Q: The target is an RES domain-containing protein from Gammaproteobacteria, and the binder is a 64-residue minibinder.

Target sequence: MTAAMHYKEVHSNSYRLIPSHFPPIALFENLLDPTELEAAYALESLTNDRLQDQTGNIALVAPEDRVTGPGTTAIMAAFTHTGIPSRFTDGRFGIYYAGLNLETALAESRFSRTRFLQATNEPPQMLTMRCYSCEVHTPLVDVRADPQVHNPDSFVYAQAIGRQLKAQNEMGILYQSVRHAGGECIAALRPKALTPPAIQAGHYQFYWDGDSISHVLAVETIF

Starting design: MIERLIKTLEDFFDYLLENGEGRDFFDGMKEYLDMIDASDLTDNQKMIVKHAIKRYVLFATAPQ

Backbone model:
């Protein structure tokens, strides 16, 4: 029994921030004896292999959904790796998340990175973020009016929606930003919901003071 | 010692899959990090395995 879906034609640029740096274990070499150092490098190698599966699992994307050519690597990467749950997935399939304007994407990323930094008790530091822009020109399932999708603390309902829409081969989801009032977000379920190329559109730094991300800084290349 | 730390890291990946449904992922990660802190690993061993987990999670999660 499936309720009728509401669709919105989306024609917009979109913005997605991805972390670009984290201190390597090598910075702690002075604290570790040789056996501990061997273990540290072994664990780093195991996580690198898991992150750096160069092609990802292409079988996770149906051949007709694959995008190729310039500016498609950052798009495809969201769909060829799994294992991390989020608002619309329990981690068994990938999703390309983006804000429909830069301020929304920054606020969403600031919230998520704050959660990471709080959960890990990280000391004051700068997180470096790379921004991608990519155009969206497709109908999306419009759930902006559904308050259960936008629960700030539970993803149970939203993950059920994401699973249903993925199984129905929908392009993606249009929803309100939970972390930036008045902003809009997408969750792309298929690579073809994005119109290549995805282009690097800036670098940002989030300063963690130990309690909050107190500053969001734009980084510009002068020369 | 290496084998135990590798096992601890591999168990985290299983923990993510078993405990990710419907919840904020970072709550599950914090729970696992707290279990490491409560273990009988040495302080350096805890630092090593926690650093590997934190690095993985940072790069594997997209903002949302």
């Amino acid at each position: 029994m499936t309720a009728a879906m509401h669709y919105k034609e989306v024609h917009s640029n979109s913005y997605r921030l991805i972390p670009s740096h984290f201190p390597p274990i090598a910075l702690f070499e002075n604290l570790l004896d040789p056996t501990e150092l061997e273990a540290a490098y072994a664990l780093e190698s195991l996580t690198n292999d898991r992150l750096q599966d160069q092609t990802g699992n292409i079988a996770l994307v149906a051949p007709e959904d694959r995008v190729t050519g310039p500016g498609t690597t950052a798009i495809m990467a969201a769909f060829t790796h799994t294992g991390i749950p989020s608002r619309f997935t329990d981690g068994r399939f990938g999703i390309y998340y983006a804000g429909l304007n830069l301020e929304t994407a920054l606020a969403e990323s600031r919230f998520s990175r704050t959660r990471f930094l709080q959960a890990t008790n990280e000391p004051p530091q700068m997180l470096t973020m790379r921004c991608y822009s990519c155009e969206v020109h497709t109908p999306l399932v419009d759930v902006r009016a559904d308050p259960q999708v936008h629960n700030p603390d539970s993803f149970v309902y939203a993950q059920a929606i994401g699973r249903q829409l993925k199984a129905q081969n929908e392009m993606g989801i249009l929803y309100q930003s939970v972390r930036h009032a008045g902003g809009e977000c997408i969750a792309a379920l298929r690579p073809k919901a994005l119109t290549p190329p995805a282009i690097q559109a800036g670098h940002y730094q989030f300063y963690w003071d130990g309690d909050s991300i107190s500053h969001v800084l734009a980084v510009e290349t002068i020369f | 010692m290496i084998e135990r730390l590798i096992k601890t890291l591999e168990d985290f990946f299983d923990y993510l899959l078993e405990n990710g449904e419907g919840r904020d992922f970072f709550d599950g990660m914090k729970e696992y990090l707290d279990m490491i802190d409560a273990s009988d690993l040495t302080d350096n061993q805890k630092m090593i395995v926690k650093h590997a987990i934190k690095r993985y999670v940072l790069f594997a999660t997209a903002p949302q």

How does the starting design sit on the target?

A: The binder's third helix runs through the middle of the site, with His51, Lys54, Arg55, Leu58 and Phe59 around target Phe22. Its first helix lies along target Leu43 and Leu46, and its second meets target Ile84, Arg115 and Phe116. Every structure and effect on binding described here is computed rather than measured.

Q: With the start as the working design, is predicted binding worse or better with I2W+K54Q?

A: Worse, so neither substitution is kept. Binder Lys54 forms a salt bridge with target Glu122, whereas neutral glutamine offers only a hydrogen bond and leaves target Phe22. In the first helix, Trp2 keeps target Ala39 but loses Glu38. The missing charge pair is a plausible cause, though either substitution could contribute.

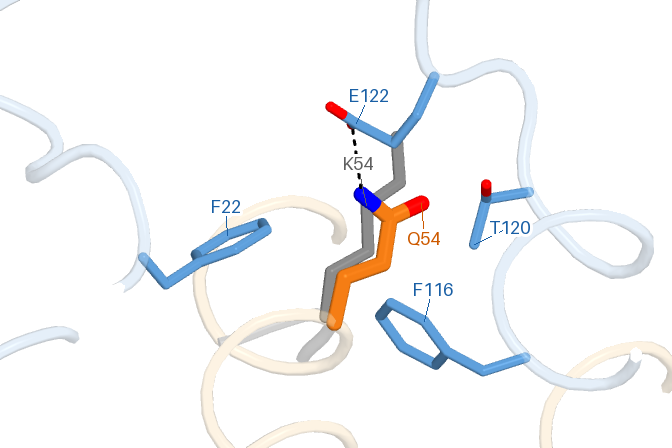
K54Q beside target Phe22 and Glu122, with the old side chain gray, the new one orange and target residues blue. Throughout, dashed lines are the polar contacts of just the one model drawn; the text counts only contacts that most of the models share.

Q: What would you anticipate from F26Q+L58F?

A: A predicted improvement, and this becomes the working design. Binder Phe58 keeps leucine's contacts with target Pro19, Phe22, Phe116 and Leu127, a nonpolar pocket that may suit an aromatic ring. In the second helix, Gln26 trades contact with target Phe116 for a hydrogen bond to the Ser112 backbone. Neither substitution can be credited alone.

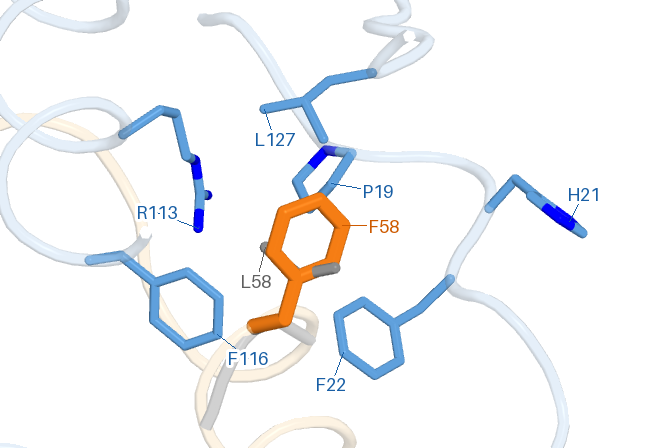
L58F among target Pro19, Phe22, Phe116 and Leu127.

Q: What is the expected binding consequence of K30Y+K54H+R55F?

A: Decline. It is large, and the substitutions are dropped. Binder Lys54 and Arg55 pair with target Glu122 and Glu44, respectively, and their replacements touch the target without either salt bridge. Tyr30 adds a hydrogen bond to the backbone of target Arg115, apparently too little to compensate.

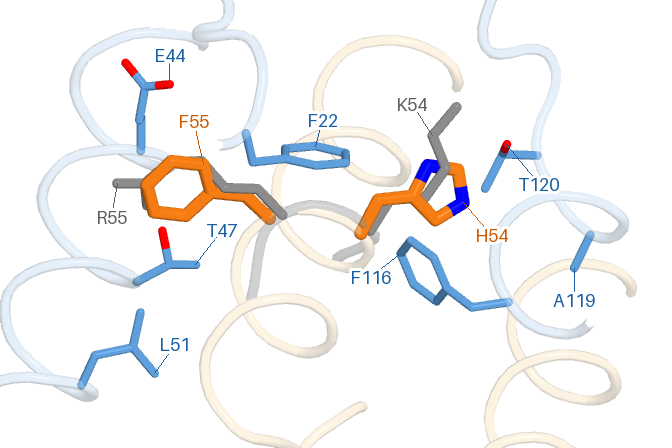
R55F and K54H near target Phe22, Glu44 and Phe116.

Q: How would K54M+F59E change the interaction?

A: It is predicted to weaken it, so the working design stands. Binder Met54 preserves lysine's packing but cannot pair with target Glu122. Glu59 gains a hydrogen bond to the backbone of target Phe22 while losing Pro19 and Ser20. Putting a charge against target Phe22 and Leu51 is probably costly too.

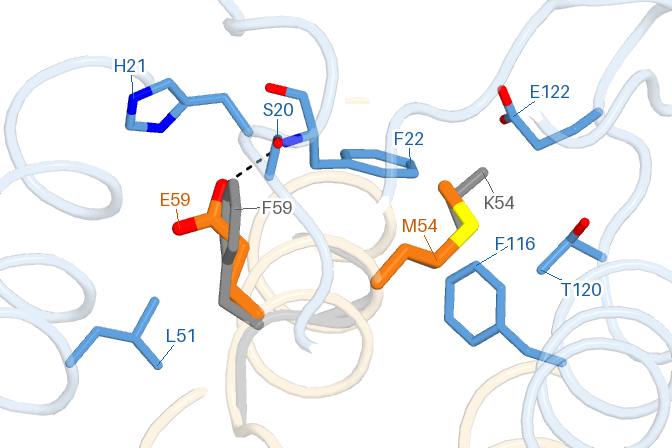
F59E and K54M with target Phe22, Leu51 and Glu122.

Q: Does L5V+F13Y+H51S gain or lose affinity relative to the working design?

A: It loses a great deal of predicted affinity and is set aside. Binder His51 nestles among target Phe22, Pro24, Ile25 and Phe28 and hydrogen-bonds to the Pro23 backbone; the short serine reaches only Ile25. Binder Val5 and Tyr13 retain their partners, making position 51 the likeliest cause.

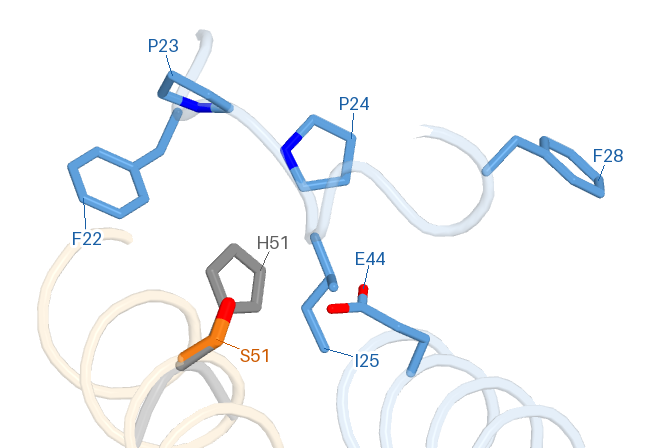
H51S beside target Phe22, Pro23, Ile25 and Phe28.

Q: Is binding worse or better with E21P+L33I+V49P?

A: Far worse in the prediction, so none is retained. Binder Pro49 nearly loses target Leu43 and falls within the third helix, where proline could disrupt backbone hydrogen bonding. Ile33 loses target Thr120, while binder loop position 21 only grazes the target before and after.

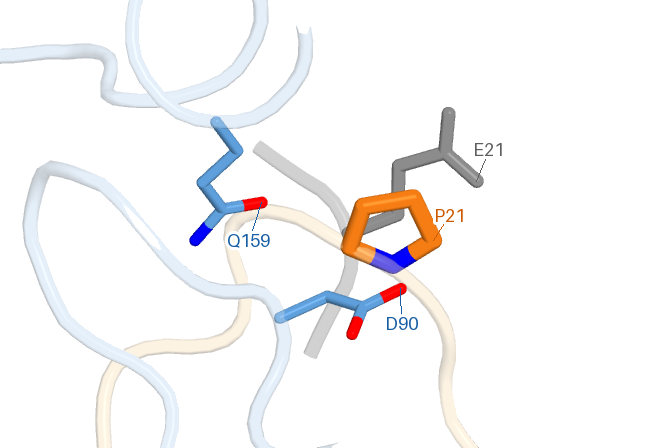
E21P near target Asp90 and Gln159.

Q: What outcome would you expect from R23I+A52N?

A: A decline in modelled binding, leaving the working design as it is. Binder loop residue 23 keeps its backbone hydrogen bond to target Gln159, and Asn52 adds one to target Thr47. The contacts do not readily explain the decline, though a larger, polar residue may fit poorly beside target Leu43.

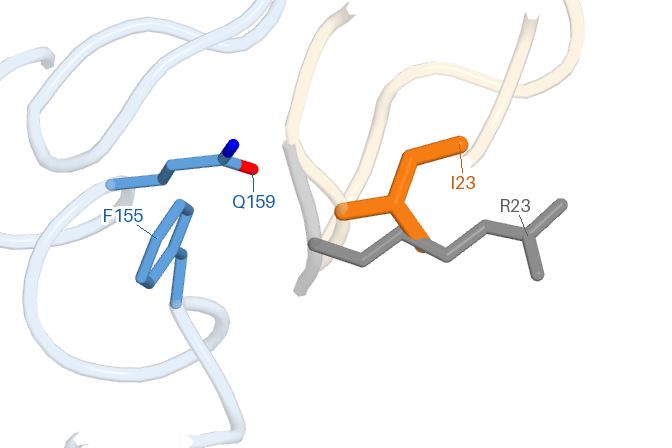
R23I beside target Phe155 and Gln159.

Q: What verdict describes the predicted effect of F25A+P63G?

A: Improvement. Both substitutions join the working design. In the binder's tail, Pro63 rests on target Ser109, whereas Gly63 makes a backbone-to-backbone hydrogen bond with target Leu17. Its neighbors gain backbone bonds to target Arg16 and Ser112, so glycine's flexibility and free amide may help the tail settle. Binder Ala25 gives up target Ile84 but keeps its backbone bond to Pro85.

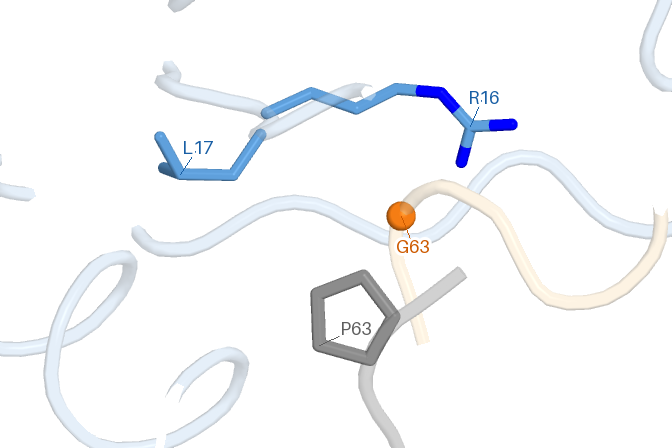
P63G near target Arg16 and Leu17, with the old binder laid onto the new pose.

Q: What would L16W+V57F+Q64S do to the interaction?

A: It is expected to weaken it, and is not carried forward. Binder Trp16 and Phe57 both add packing around target Ile84, but binder Leu17 loses target Gly83 and Gly91, which may reflect crowding. At the binder's tip, Ser64 largely leaves target Tyr97 and loses the backbone bond to Ser112.

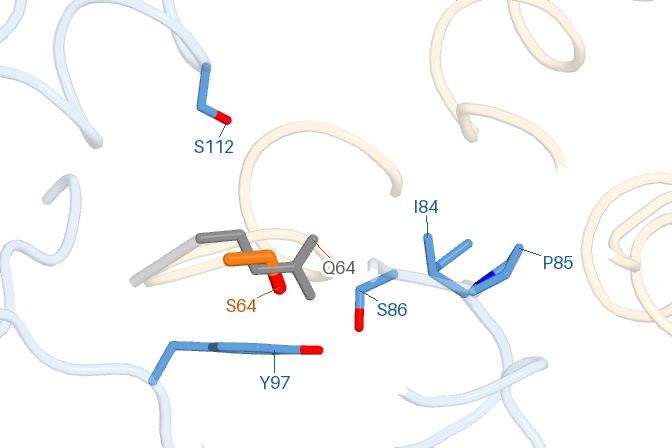
Q64S with target Ser86, Tyr97 and Ser112.

Q: Does E21K+A25F gain or lose affinity?

A: Neither, as computed, so the working design stays. Binder Lys21 remains at the fringe, and Phe25 regains target Ile84 without evident benefit. This suggests that the earlier gain owes more to Gly63 than to Ala25, although E21K clouds the comparison.

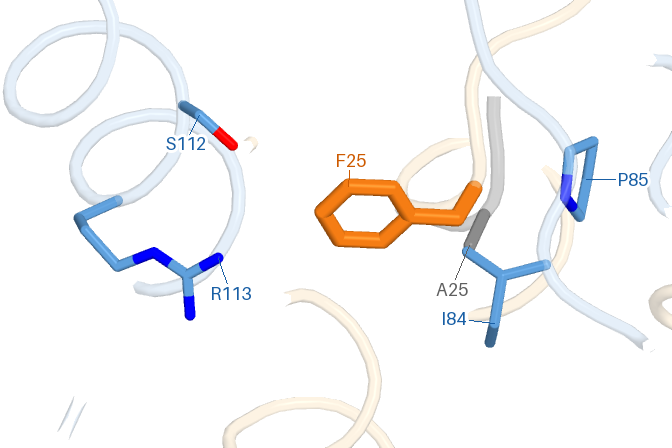
A25F beside target Ile84 and Pro85.

Q: Is predicted binding better or worse with F13R+Y56R+F58W?

A: Neither; it is about unchanged, and nothing is adopted. Binder Trp58 reaches target Leu117 and hydrogen-bonds to the His21 backbone. The arginines at binder positions 13 and 56 find new hydrogen bonds but surrender aromatic packing against target Arg50. Gains and losses may cancel.

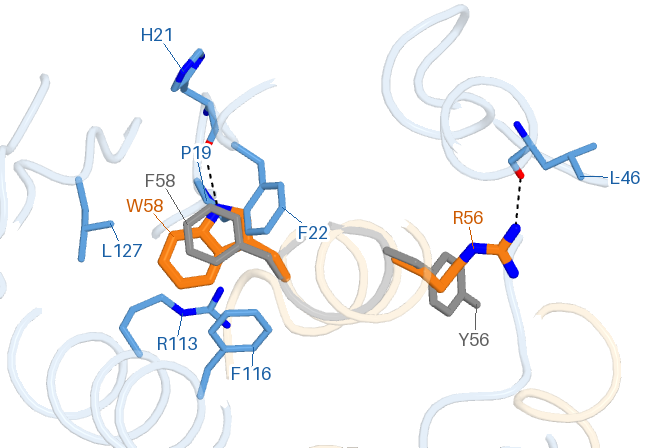
F58W and Y56R with target His21, Phe22, Leu46 and Phe116.

Q: What would you anticipate with L17F+F58Y+A62T?

A: Essentially no predicted change, so the working design holds. Binder Tyr58 exchanges packing against target Leu127 for Arg113. Phe17, in the first helix, loses target Gly83 and Gly91. Thr62 loses the backbone bond to target Arg16, and the tail's other backbone bonds go too, which could mask a benefit elsewhere.

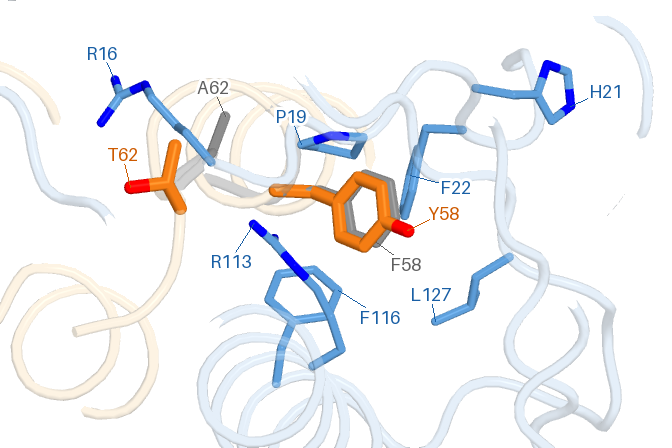
F58Y and A62T with target Arg16, Phe22, Arg113 and Leu127.

Q: What is the computed effect of E21S+M47W on binding?

A: None. Neither substitution is kept. In the binder's third helix, Trp47 covers target Phe28 and Leu32 as methionine does, though it loses Leu31. That nonpolar patch seems to accept either side chain. Binder Ser21 still hardly reaches the target.

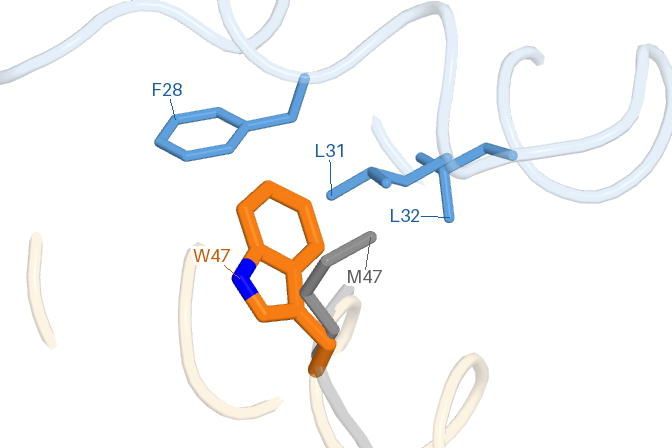
M47W against target Phe28, Leu31 and Leu32.

Q: How would L5V+I6R alter the interaction?

A: It likely wouldn't, according to the prediction, and the working design remains. Binder Val5 still meets target Leu43, and Arg6 still meets target Leu46. The nonpolar stem of arginine can presumably stand in for isoleucine here.

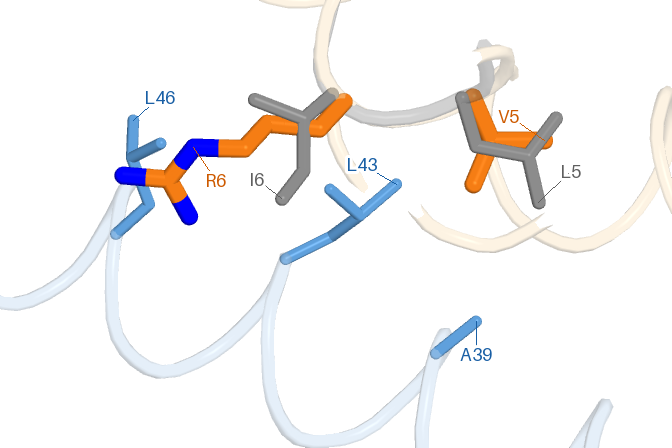
L5V and I6R beside target Ala39, Leu43 and Leu46.

Q: Is affinity gained or lost with D24W+F58Y?

A: Neither is predicted, so the pair is left out. Binder Trp24 replaces a salt bridge to target Arg115 with packing against Arg115 and Phe111, while nearby backbone bonds to target Gln159 and Pro85 disappear. Binder Tyr58 again trades target Leu127 for Arg113. Added packing may offset the polar losses.

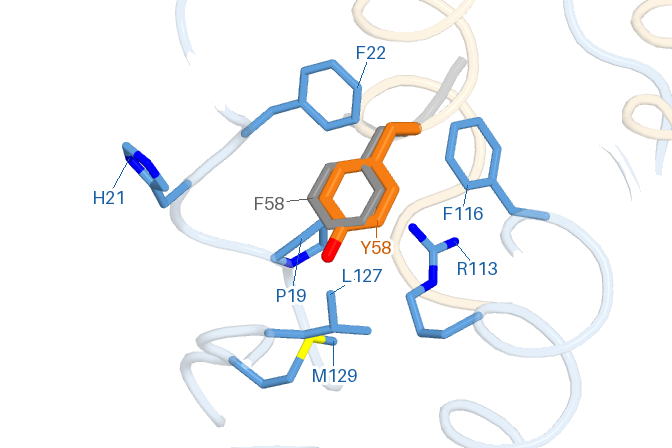
F58Y among target Pro19, Phe22, Arg113 and Phe116.

Q: Is binding worse or better with R23P+D24L+F59W?

A: It is predicted to be worse, and the design is dropped. In the binder's loop, Pro23 has no amide hydrogen and loses the backbone bond to target Gln159, while Leu24 forfeits the salt bridge to target Arg115. Binder Trp59 loses target Ser20. Since the previous design tolerates similar loop losses, proline's rigidity or tryptophan's bulk may matter more.

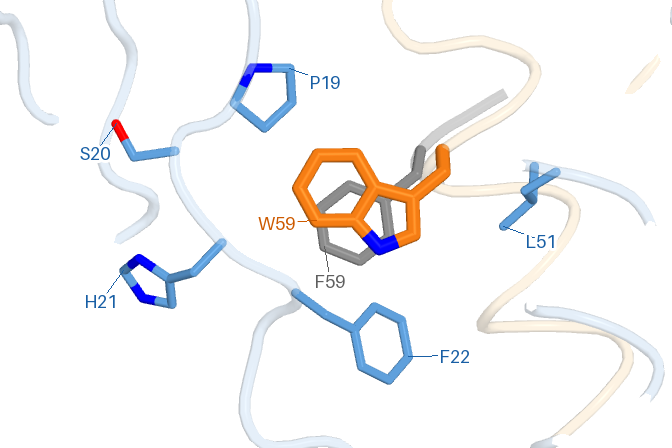
F59W beside target Pro19, Ser20, Phe22 and Leu51.

Q: What would you expect from A25V+Q26F+F58Y?

A: An improvement in predicted binding, making this the working design. Binder Val25 adds contact with target Ile84, and Phe26 spreads across target Ser112, Arg115 and Phe116. Binder Tyr58 again meets target Arg113 in place of Leu127. The other Tyr58 designs show no net gain, so fuller nonpolar packing by the second helix is a plausible explanation, but no substitution is isolated.

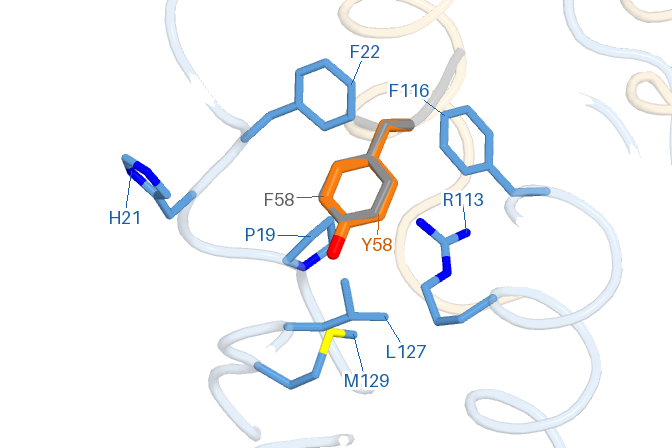
F58Y with target Phe22, Arg113, Phe116 and Leu127.

Q: Which design comes out best overall?

A: The one just described: MIERLIKTLEDFFDYLLENGEGRDVFDGMKEYLDMIDASDLTDNQKMIVKHAIKRYVYFATAGQ

It differs from the start by F25V+L58Y+P63G, with binder position 26 back at phenylalanine. Its predicted binding is far better than the start's, and its interface is modelled with confidence.

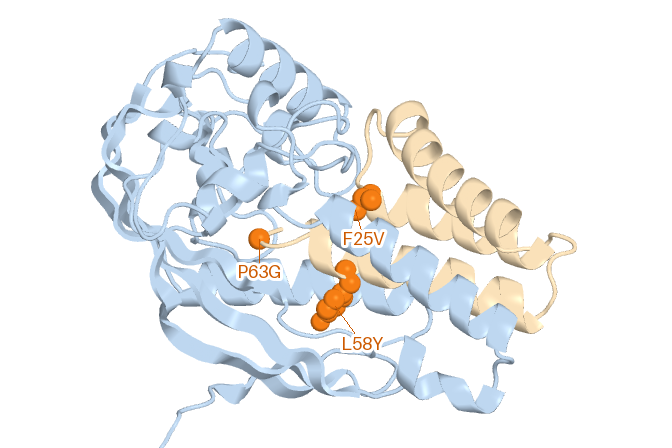
The whole final complex, with the target pale blue, the binder pale orange and side chains that differ from the start as orange spheres.

Q: What does this target want from a binder?

A: The predictions favor a third helix that surrounds target Phe22 with rings: binder His51, tyrosine or phenylalanine at 58, and Phe59. They also favor positive charges at binder positions 54 and 55, facing target Glu122 and Glu44. Around that core, the best design has nonpolar Val25 and Phe26 against target Ile84 and Phe116, and a Gly63 tail that pairs with the target's backbone. Binder positions 5, 6, 21 and 47 appear more tolerant.

The predictions disfavor designs that remove those positive charges, shrink binder His51, put glutamate at 59 or place proline within the third helix. Extra bulk at binder positions 16, 52, 57 and 59 also accompanies declines. Because the substitutions come in groups, each preference for a single position remains an inference.